Interviewer: The target is a bacterial BLUF domain-containing protein, and the site spans its strands, nearby loops and a helical stretch.

Its sequence is: MKRIRYISSFAKPMTQADIQNIAEQAQQYNKEHGITGMLVASGTLFFQIIEGPEGTIDSLYSNIERDPRHTNVLLLSSESGDIDRICPDWSMHKIDLSLMEQEKVAPIKVLLQMVFTQSQLVENAINALERYAWGEFISIDATE

The starting minibinder, 79 residues long, is: MSLAEFEKKLEELRNFLKSAKSAYESSSSDDDGDDFYVYFFGDDDDDDAARELKILLDIMQVLLDFAEENFEKLVRLSQ

Structure prediction before any mutation:
């Protein structure tokens, strides 16, 4: 049994119909594969929880990572072993934060945006350091 | 957002989550200021509402833990 939590993003905000279609496709797939889960939508960001057989979850996440529709996929947590489901009876439960009273959901929206934005800053800084080190290495390399 | 602002915001959200979890655990907060469950879902007796709140609190905890990890990385990278 395995459970993962991840954020994914799309290039532009999703319509209500887009979010519904994503949830419905996930519900169908999850029902067929013994997966339960939950989707929280906020603008272009989706927070998802999926749980099921470990091999099935690993295969699904690998496909999500390769899906060109996502601009970024960020794994937040991974749990495996003898664990109980937290989304039993839900093939993919949808919560769209844009449809709720905004002052009530503001803390979750802020956290979601903070995690995504700051993770991009960390990734960009690491990539810049790698490019700098690589450029410095090439500049020196001709003599070593 | 600066690293100082980021850290301050994390502390505010952590305190909010701590209060929300305490209110959820007591489940019968009188009408003082700790009616987080009623604030989020109203006072309906919908079984899904209670489960959604528990999961939303889990989501917030996971996000806070990850945000703190990001903060630590940003501090190290700024050195």
């Amino acid at each position: 049994m395995k459970r993962i939590r991840y954020i994914s993003s799309f290039a532009k905000p999703m319509t209500q119909a887009d979010i519904q279609n994503i949830a419905e496709q996930a519900q169908q797939y999850n029902k067929e594969h013994g997966i339960t889960g939950m989707l929280v939508a906020s603008g272009t960001l989706f927070f998802q929880i999926i749980e099921g057989p470990e091999g099935t979850i690993d295969s699904l996440y690998s496909n999500i990572e390769r899906d060109p529709r996502h601009t970024n996929v960020l794994l937040l947590s991974s749990e495996s072993g003898d664990i109980d489901r937290i989304c039993p009876d839900w093939s993919m439960h949808k919560i769209d934060l844009s449809l709720m009273e905004q002052e009530k959901v503001a803390p979750i929206k802020v956290l979601l945006q903070m995690v995504f934005t700051q993770s991009q800053l960390v990734e960009n800084a690491i990539n810049a350091l790698e490019r700098y080190a690589w450029g410095e290495f090439i500049s020196i390399d001709a003599t070593e | 957002m600066s690293l100082a602002e980021f850290e301050k915001k994390l502390e505010e959200l952590r305190n909010f989550l701590k209060s929300a979890k305490s209110a959820y655990e007591s489940s019968s907060s009188d009408d003082d200021g700790d009616d987080f469950y009623v604030y989020f879902f109203g006072d309906d007796d919908d079984d899904d509402a209670a489960r959604e709140l528990k999961i939303l609190l889990d989501i917030m905890q996971v996000l806070l833990d990850f945000a703190e990890e990001n903060f630590e990385k940003l501090v190290r990278l700024s050195q």

How are candidates judged?

Designer: Nothing is measured: structures are predicted, and outcomes are inferred from the model's score for the interface. Each candidate adds swaps to the template, the best binder so far, and is compared with it.

Interviewer: What does L13A/E52D/L77G do?

Designer: It is about level by the score, so the template stays. Ala13 gives up target Pro107, Leu111 and Met114, while the shorter Asp52 still hydrogen-bonds to target His93. The binder shifts, and new contacts elsewhere may offset the losses.

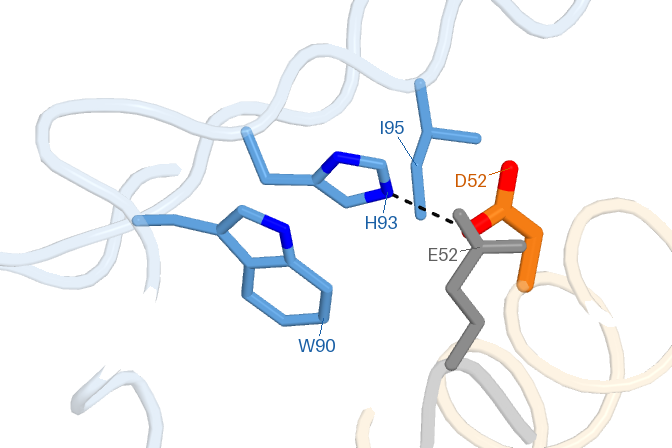
E52D beside target Trp90, His93 and Ile95, with the old side chain gray, the new one orange and target residues blue. Throughout, dashed lines are the polar contacts of just the one model drawn; the description keeps to bonds found in a majority of the models.

Interviewer: And L56E/L63M/L74D?

Designer: Far inferior by the score, with no reliable placement of the binder. Its Leu56 lay against target Ile95 and Ile108, and its Leu74 against target Leu121 and Val122. Burying acids on such greasy surfaces is probably costly.

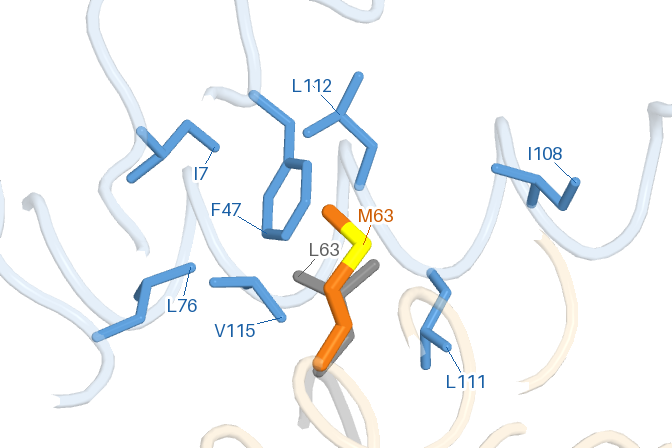
L63M among target Phe47, Leu111, Leu112 and Val115.

Interviewer: How about F40R/R51A/L63Y?

Designer: This candidate is also far inferior, and its docking is uncertain. Tyrosine may crowd the pocket that target Phe47, Leu111, Leu112 and Val115 form around Leu63, though losing Arg51's contact with target Trp90 could contribute.

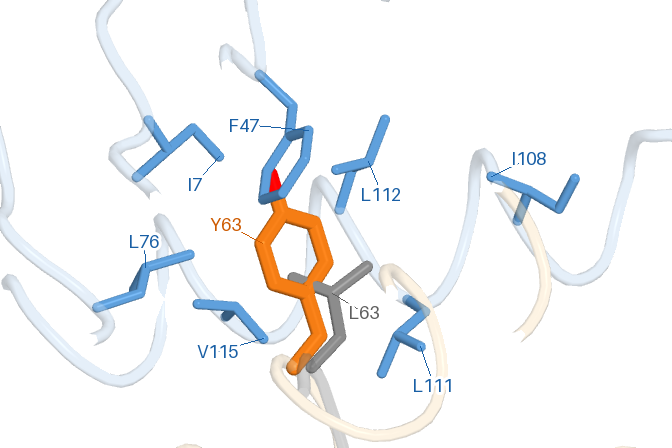
L63Y with target Phe47, Ile108, Leu111 and Val115.

Interviewer: What comes of F41L/I59M/F66Y?

Designer: It is superior by the score and becomes the template. Ile59 touched target Phe47 and Ile49; the longer, flexible Met59 reaches Val40, Phe47, Ile108 and Leu112, plausibly filling the space between strands and helix better. Tyr66 keeps the old ring's partners and position 41 makes no lasting contact, but no swap is isolated.

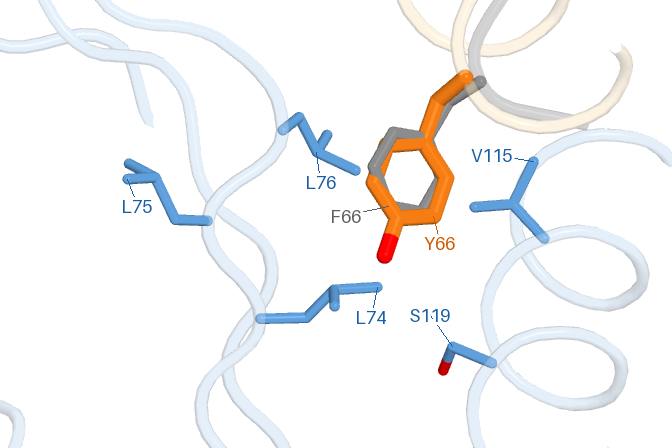
F66Y near target Leu74, Leu76 and Val115.

Interviewer: And F6R/L63Y/L77Y?

Designer: By the score it is far inferior, with no trustworthy arrangement. Tyr63 is again a suspect, although the candidate also replaces Phe6, which lay on target Met114, and Leu77, which met target Val122 and Ala125.

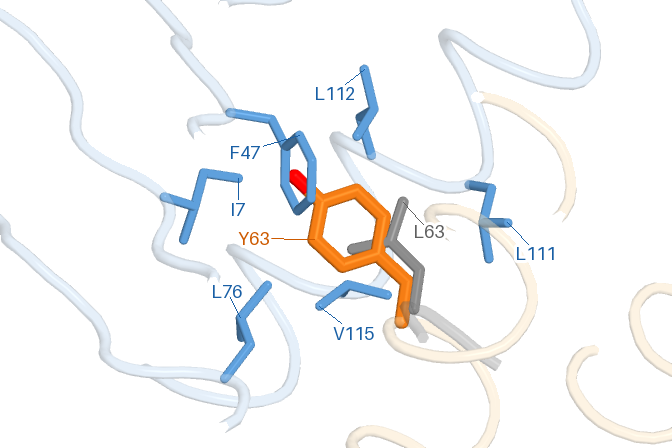
L63Y amid target Phe47, Leu76, Leu112 and Val115.

Interviewer: Where does F6A/V62I/L63I land?

Designer: It is inferior. Ala6 only grazes target Met114, and both new isoleucines lose target Leu76. The salt bridge from binder Asp58 to target Arg5 also goes. Isoleucine branches near the backbone, which may fit position 63 less well.

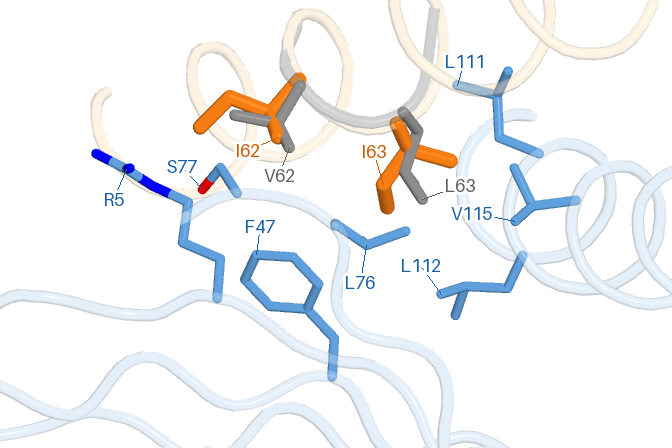
L63I and V62I beside target Arg5, Phe47, Leu76 and Leu111.

Interviewer: What about G42Q/D58W/M60I?

Designer: The score puts it far below the template, and no dependable complex emerges. Tryptophan cannot replace Asp58's charge pairing with target Arg5, and isoleucine may not match Met60's fit against target Pro107, Ile108 and Leu111.

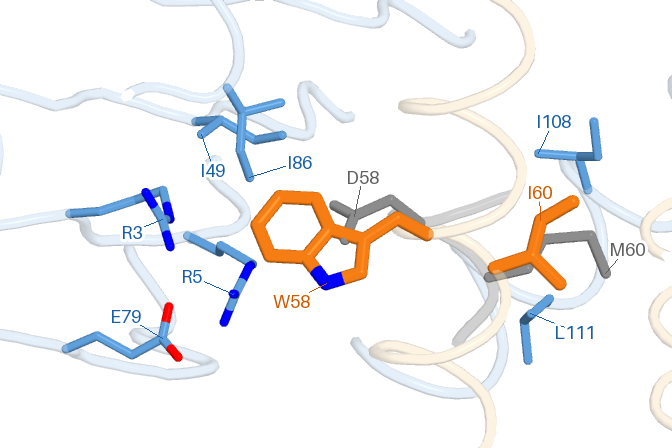
D58W and M60I with target Arg5, Ile49, Ile108 and Leu111.

Interviewer: And E52D/A67N?

Designer: Essentially a tie, so neither is kept. Asp52 retains the hydrogen bond to target His93, again suggesting either acid serves. Asn67 trades alanine's backbone hydrogen bond to target Gln118 for bonds to the backbone of target Leu111 and Val115.

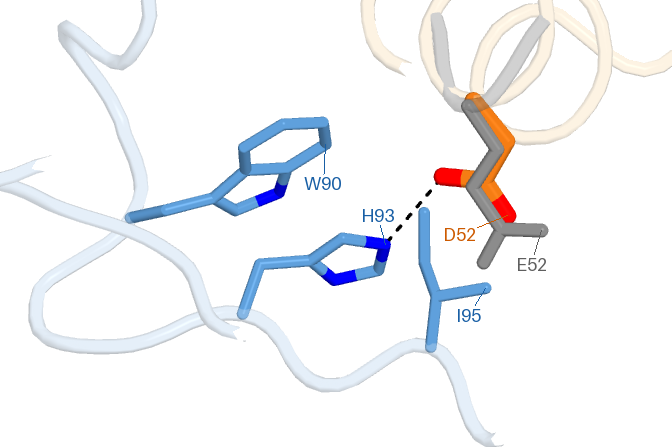
E52D next to target Trp90, His93 and Ile95.

Interviewer: How does D48Y/M60W/L77W fare?

Designer: It is far inferior by the score. All three side chains grow, and tryptophan may be too bulky where Met60 met the target's helix. Without a credible placement, the cause stays open.

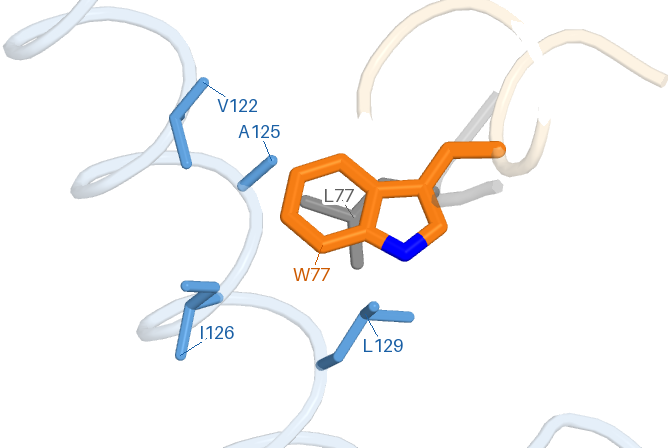
L77W near target Val122, Ala125, Ile126 and Leu129.

Interviewer: What happens with L10I/F16Y/R51P?

Designer: That candidate is inferior. Positions 10 and 16 keep their partners. Pro51 still touches target Trp90 but loses arginine's hydrogen bond to the backbone of target Pro88, and proline may also strain the binder's third helix.

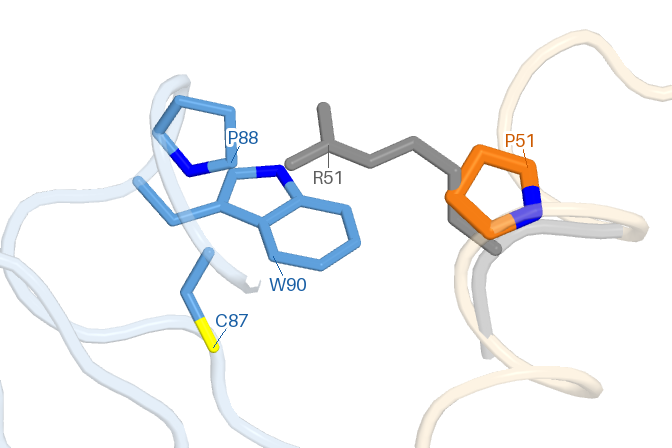
R51P beside target Cys87, Pro88 and Trp90.

Interviewer: And G42K/E52Y/M60A?

Designer: Inferior by the score. Tyr52 keeps the bond to target His93 and adds Trp90, while Lys42 stays off the interface. Ala60 loses nearly all of methionine's contacts, so a hollow against the target's helix is a likely cost.

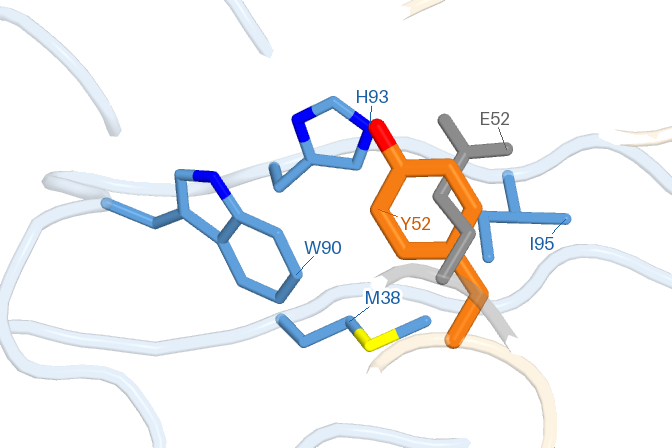
E52Y among target Met38, Trp90, His93 and Ile95.

Interviewer: What do F6A/F16Y do together?

Designer: The score hardly moves, and the template stands. Ala6 merely brushes target Met114 and Gln118, while Tyr16 stays on target Pro107. Both appeared in inferior candidates, which suggests their companion swaps mattered more there.

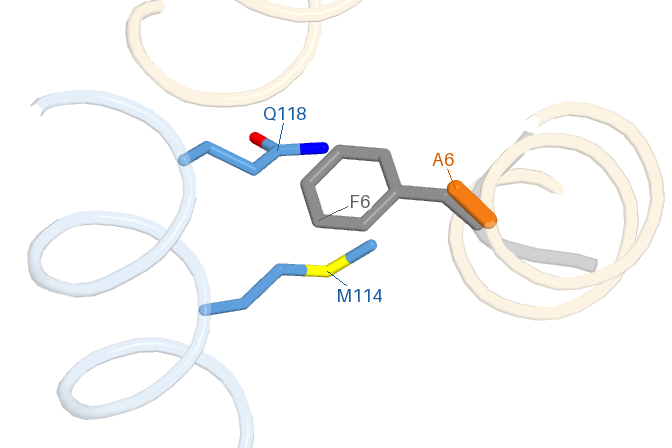
F6A with target Met114 and Gln118.

Interviewer: How about F6Y/L10F/K73M?

Designer: It comes out inferior. Both new rings touch target Met114, but Tyr6 loses Gln118. Met73 settles onto target Val122 while binder Leu77 leaves target Ala125. These small changes don't clearly explain the decline.

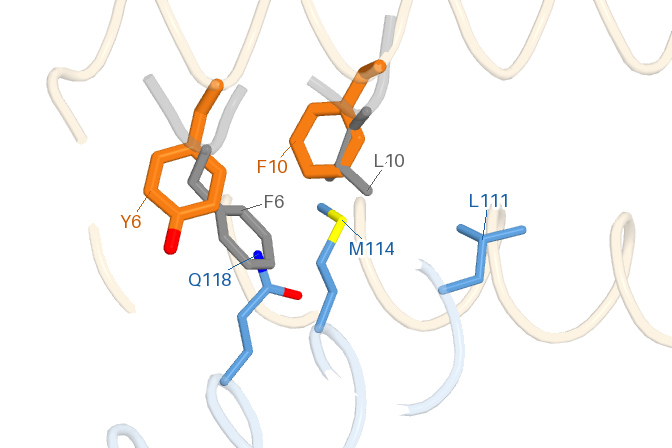
F6Y and L10F near target Leu111, Met114 and Gln118.

Interviewer: And L63M/A67Y?

Designer: The pair is inferior by the score. Met63 exchanges target Leu76 for Phe47. Tyr67 rests on target Val115 and Gln118 but loses the backbone hydrogen bond to the latter. Either swap might disturb the close fit between helices.

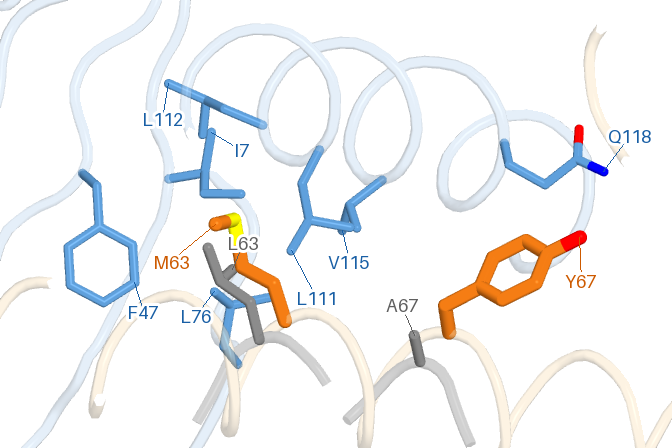
L63M and A67Y beside target Phe47, Leu111, Val115 and Gln118.

Interviewer: What does V38Y/F40Y/I55L give?

Designer: A superior candidate, and the new template. Leu55 keeps target Met38 and Trp90 and adds Ile86. Tyr40 moves from target Lys104 to Met100, while Tyr38 has no steady partner. Nearby, binder Phe36 gains target Ile108, and binder Tyr39 hydrogen-bonds to target Glu101's backbone. Better seating of the second helix may contribute, as may Leu55.

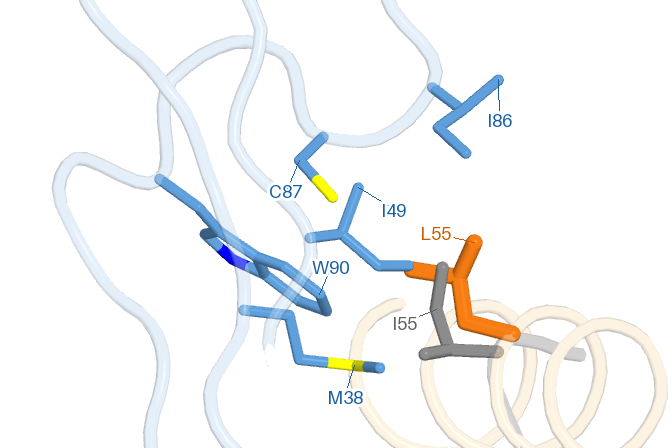
I55L among target Met38, Ile86 and Trp90.

Interviewer: And F6Y/L56K/L63R?

Designer: It is far inferior, with no convincing docked arrangement. Leu56 sat on target Val40 and Ile95, and Leu63 among target leucines and Val115. Those surfaces probably offer a buried positive charge nothing to pair with.

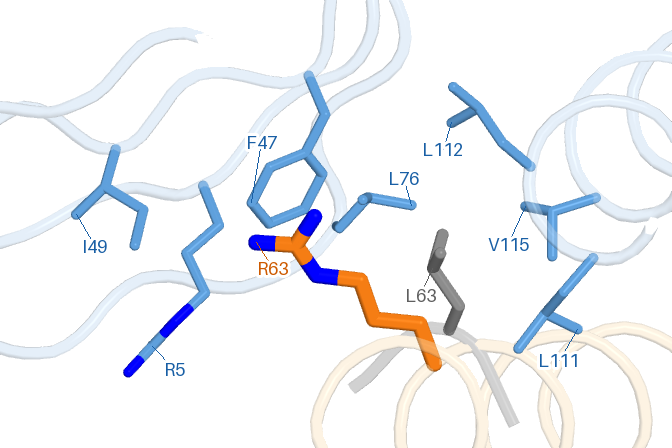
L63R laid onto the earlier design's pose, with target Phe47, Leu76, Leu111, Leu112 and Val115.

Interviewer: What about R51G/L56W/Y66T?

Designer: By the score, inferior. Trp56 reaches target Leu97, Met100 and Ile108, but Gly51 loses the bond to target Pro88, and the smaller Thr66 loses target Leu74. Several second-helix contacts vanish too, so the losses may outweigh the added packing.

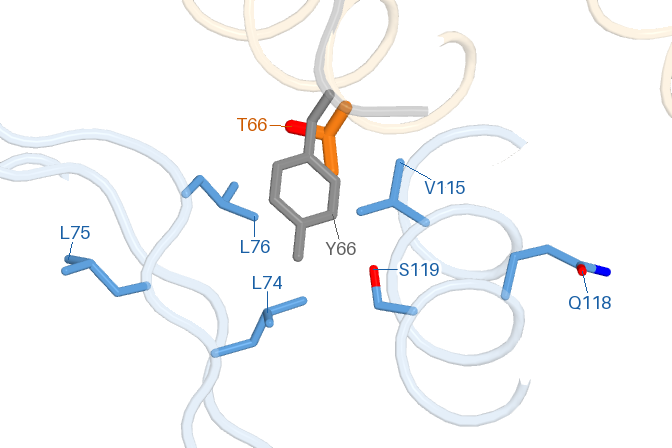
Y66T near target Leu74, Leu76 and Val115.

Interviewer: How does D48E/N70L do?

Designer: It is superior by the score, and both swaps are kept. Asn70 touched only target Gln118, whereas Leu70 also meets Val115, Ser119 and Val122, a partly greasy patch that plausibly suits leucine. Glu48 moves from target Trp90 to His93 and may share the credit.

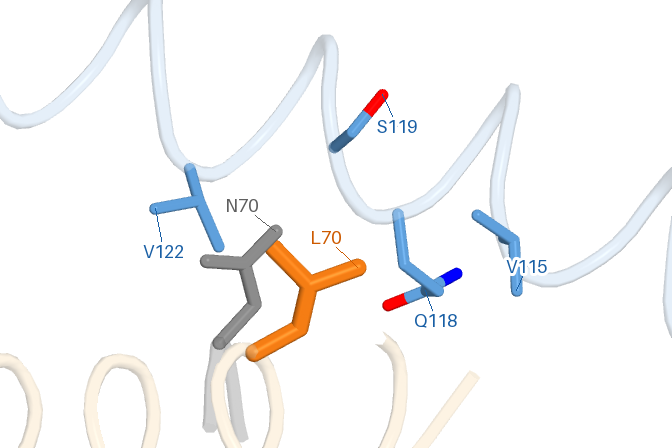
N70L beside target Val115, Gln118, Ser119 and Val122.

Interviewer: Which design is best overall?

Designer: This one, carrying F41L/I59M/F66Y, V38Y/F40Y/I55L and D48E/N70L. It is far superior to the start by the score, and its interface is confidently predicted.

Its sequence is: MSLAEFEKKLEELRNFLKSAKSAYESSSSDDDGDDFYYYYLGDDDDDEAARELKLLLDMMQVLLDYAEELFEKLVRLSQ

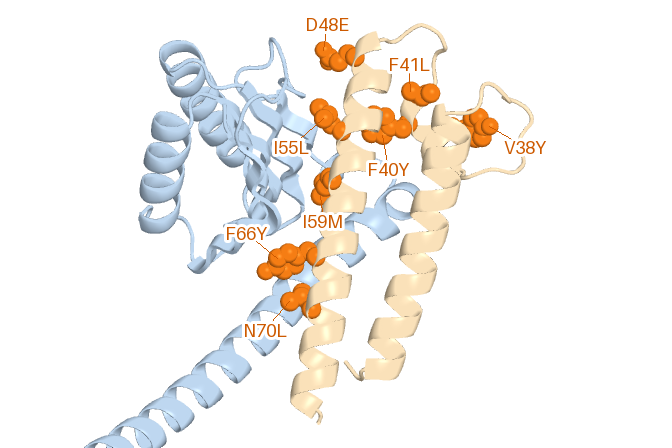
The final complex, with the target pale blue, the binder pale orange and side chains that differ from the start as orange spheres.

Interviewer: So what does this target want from a binder?

Designer: The predictions favor a hydrophobic face on the binder's third helix: leucines at 55, 56, 63 and 70, flexible methionines at 59 and 60, and an aromatic ring at 66. Around it they favor polar partners: Arg51 for target Pro88's backbone, an acid at 52 for target His93, and Asp58 for target Arg5. The binder's aromatics at 36, 39 and 40 extend the interface, while its Phe6 seems dispensable.

Because swaps come in groups, the cautions are inferences. The predictions disfavor charges at 56 and 63, proline or glycine at 51, and replacing Met60 or Leu63, where every alternative tried belongs to an inferior candidate.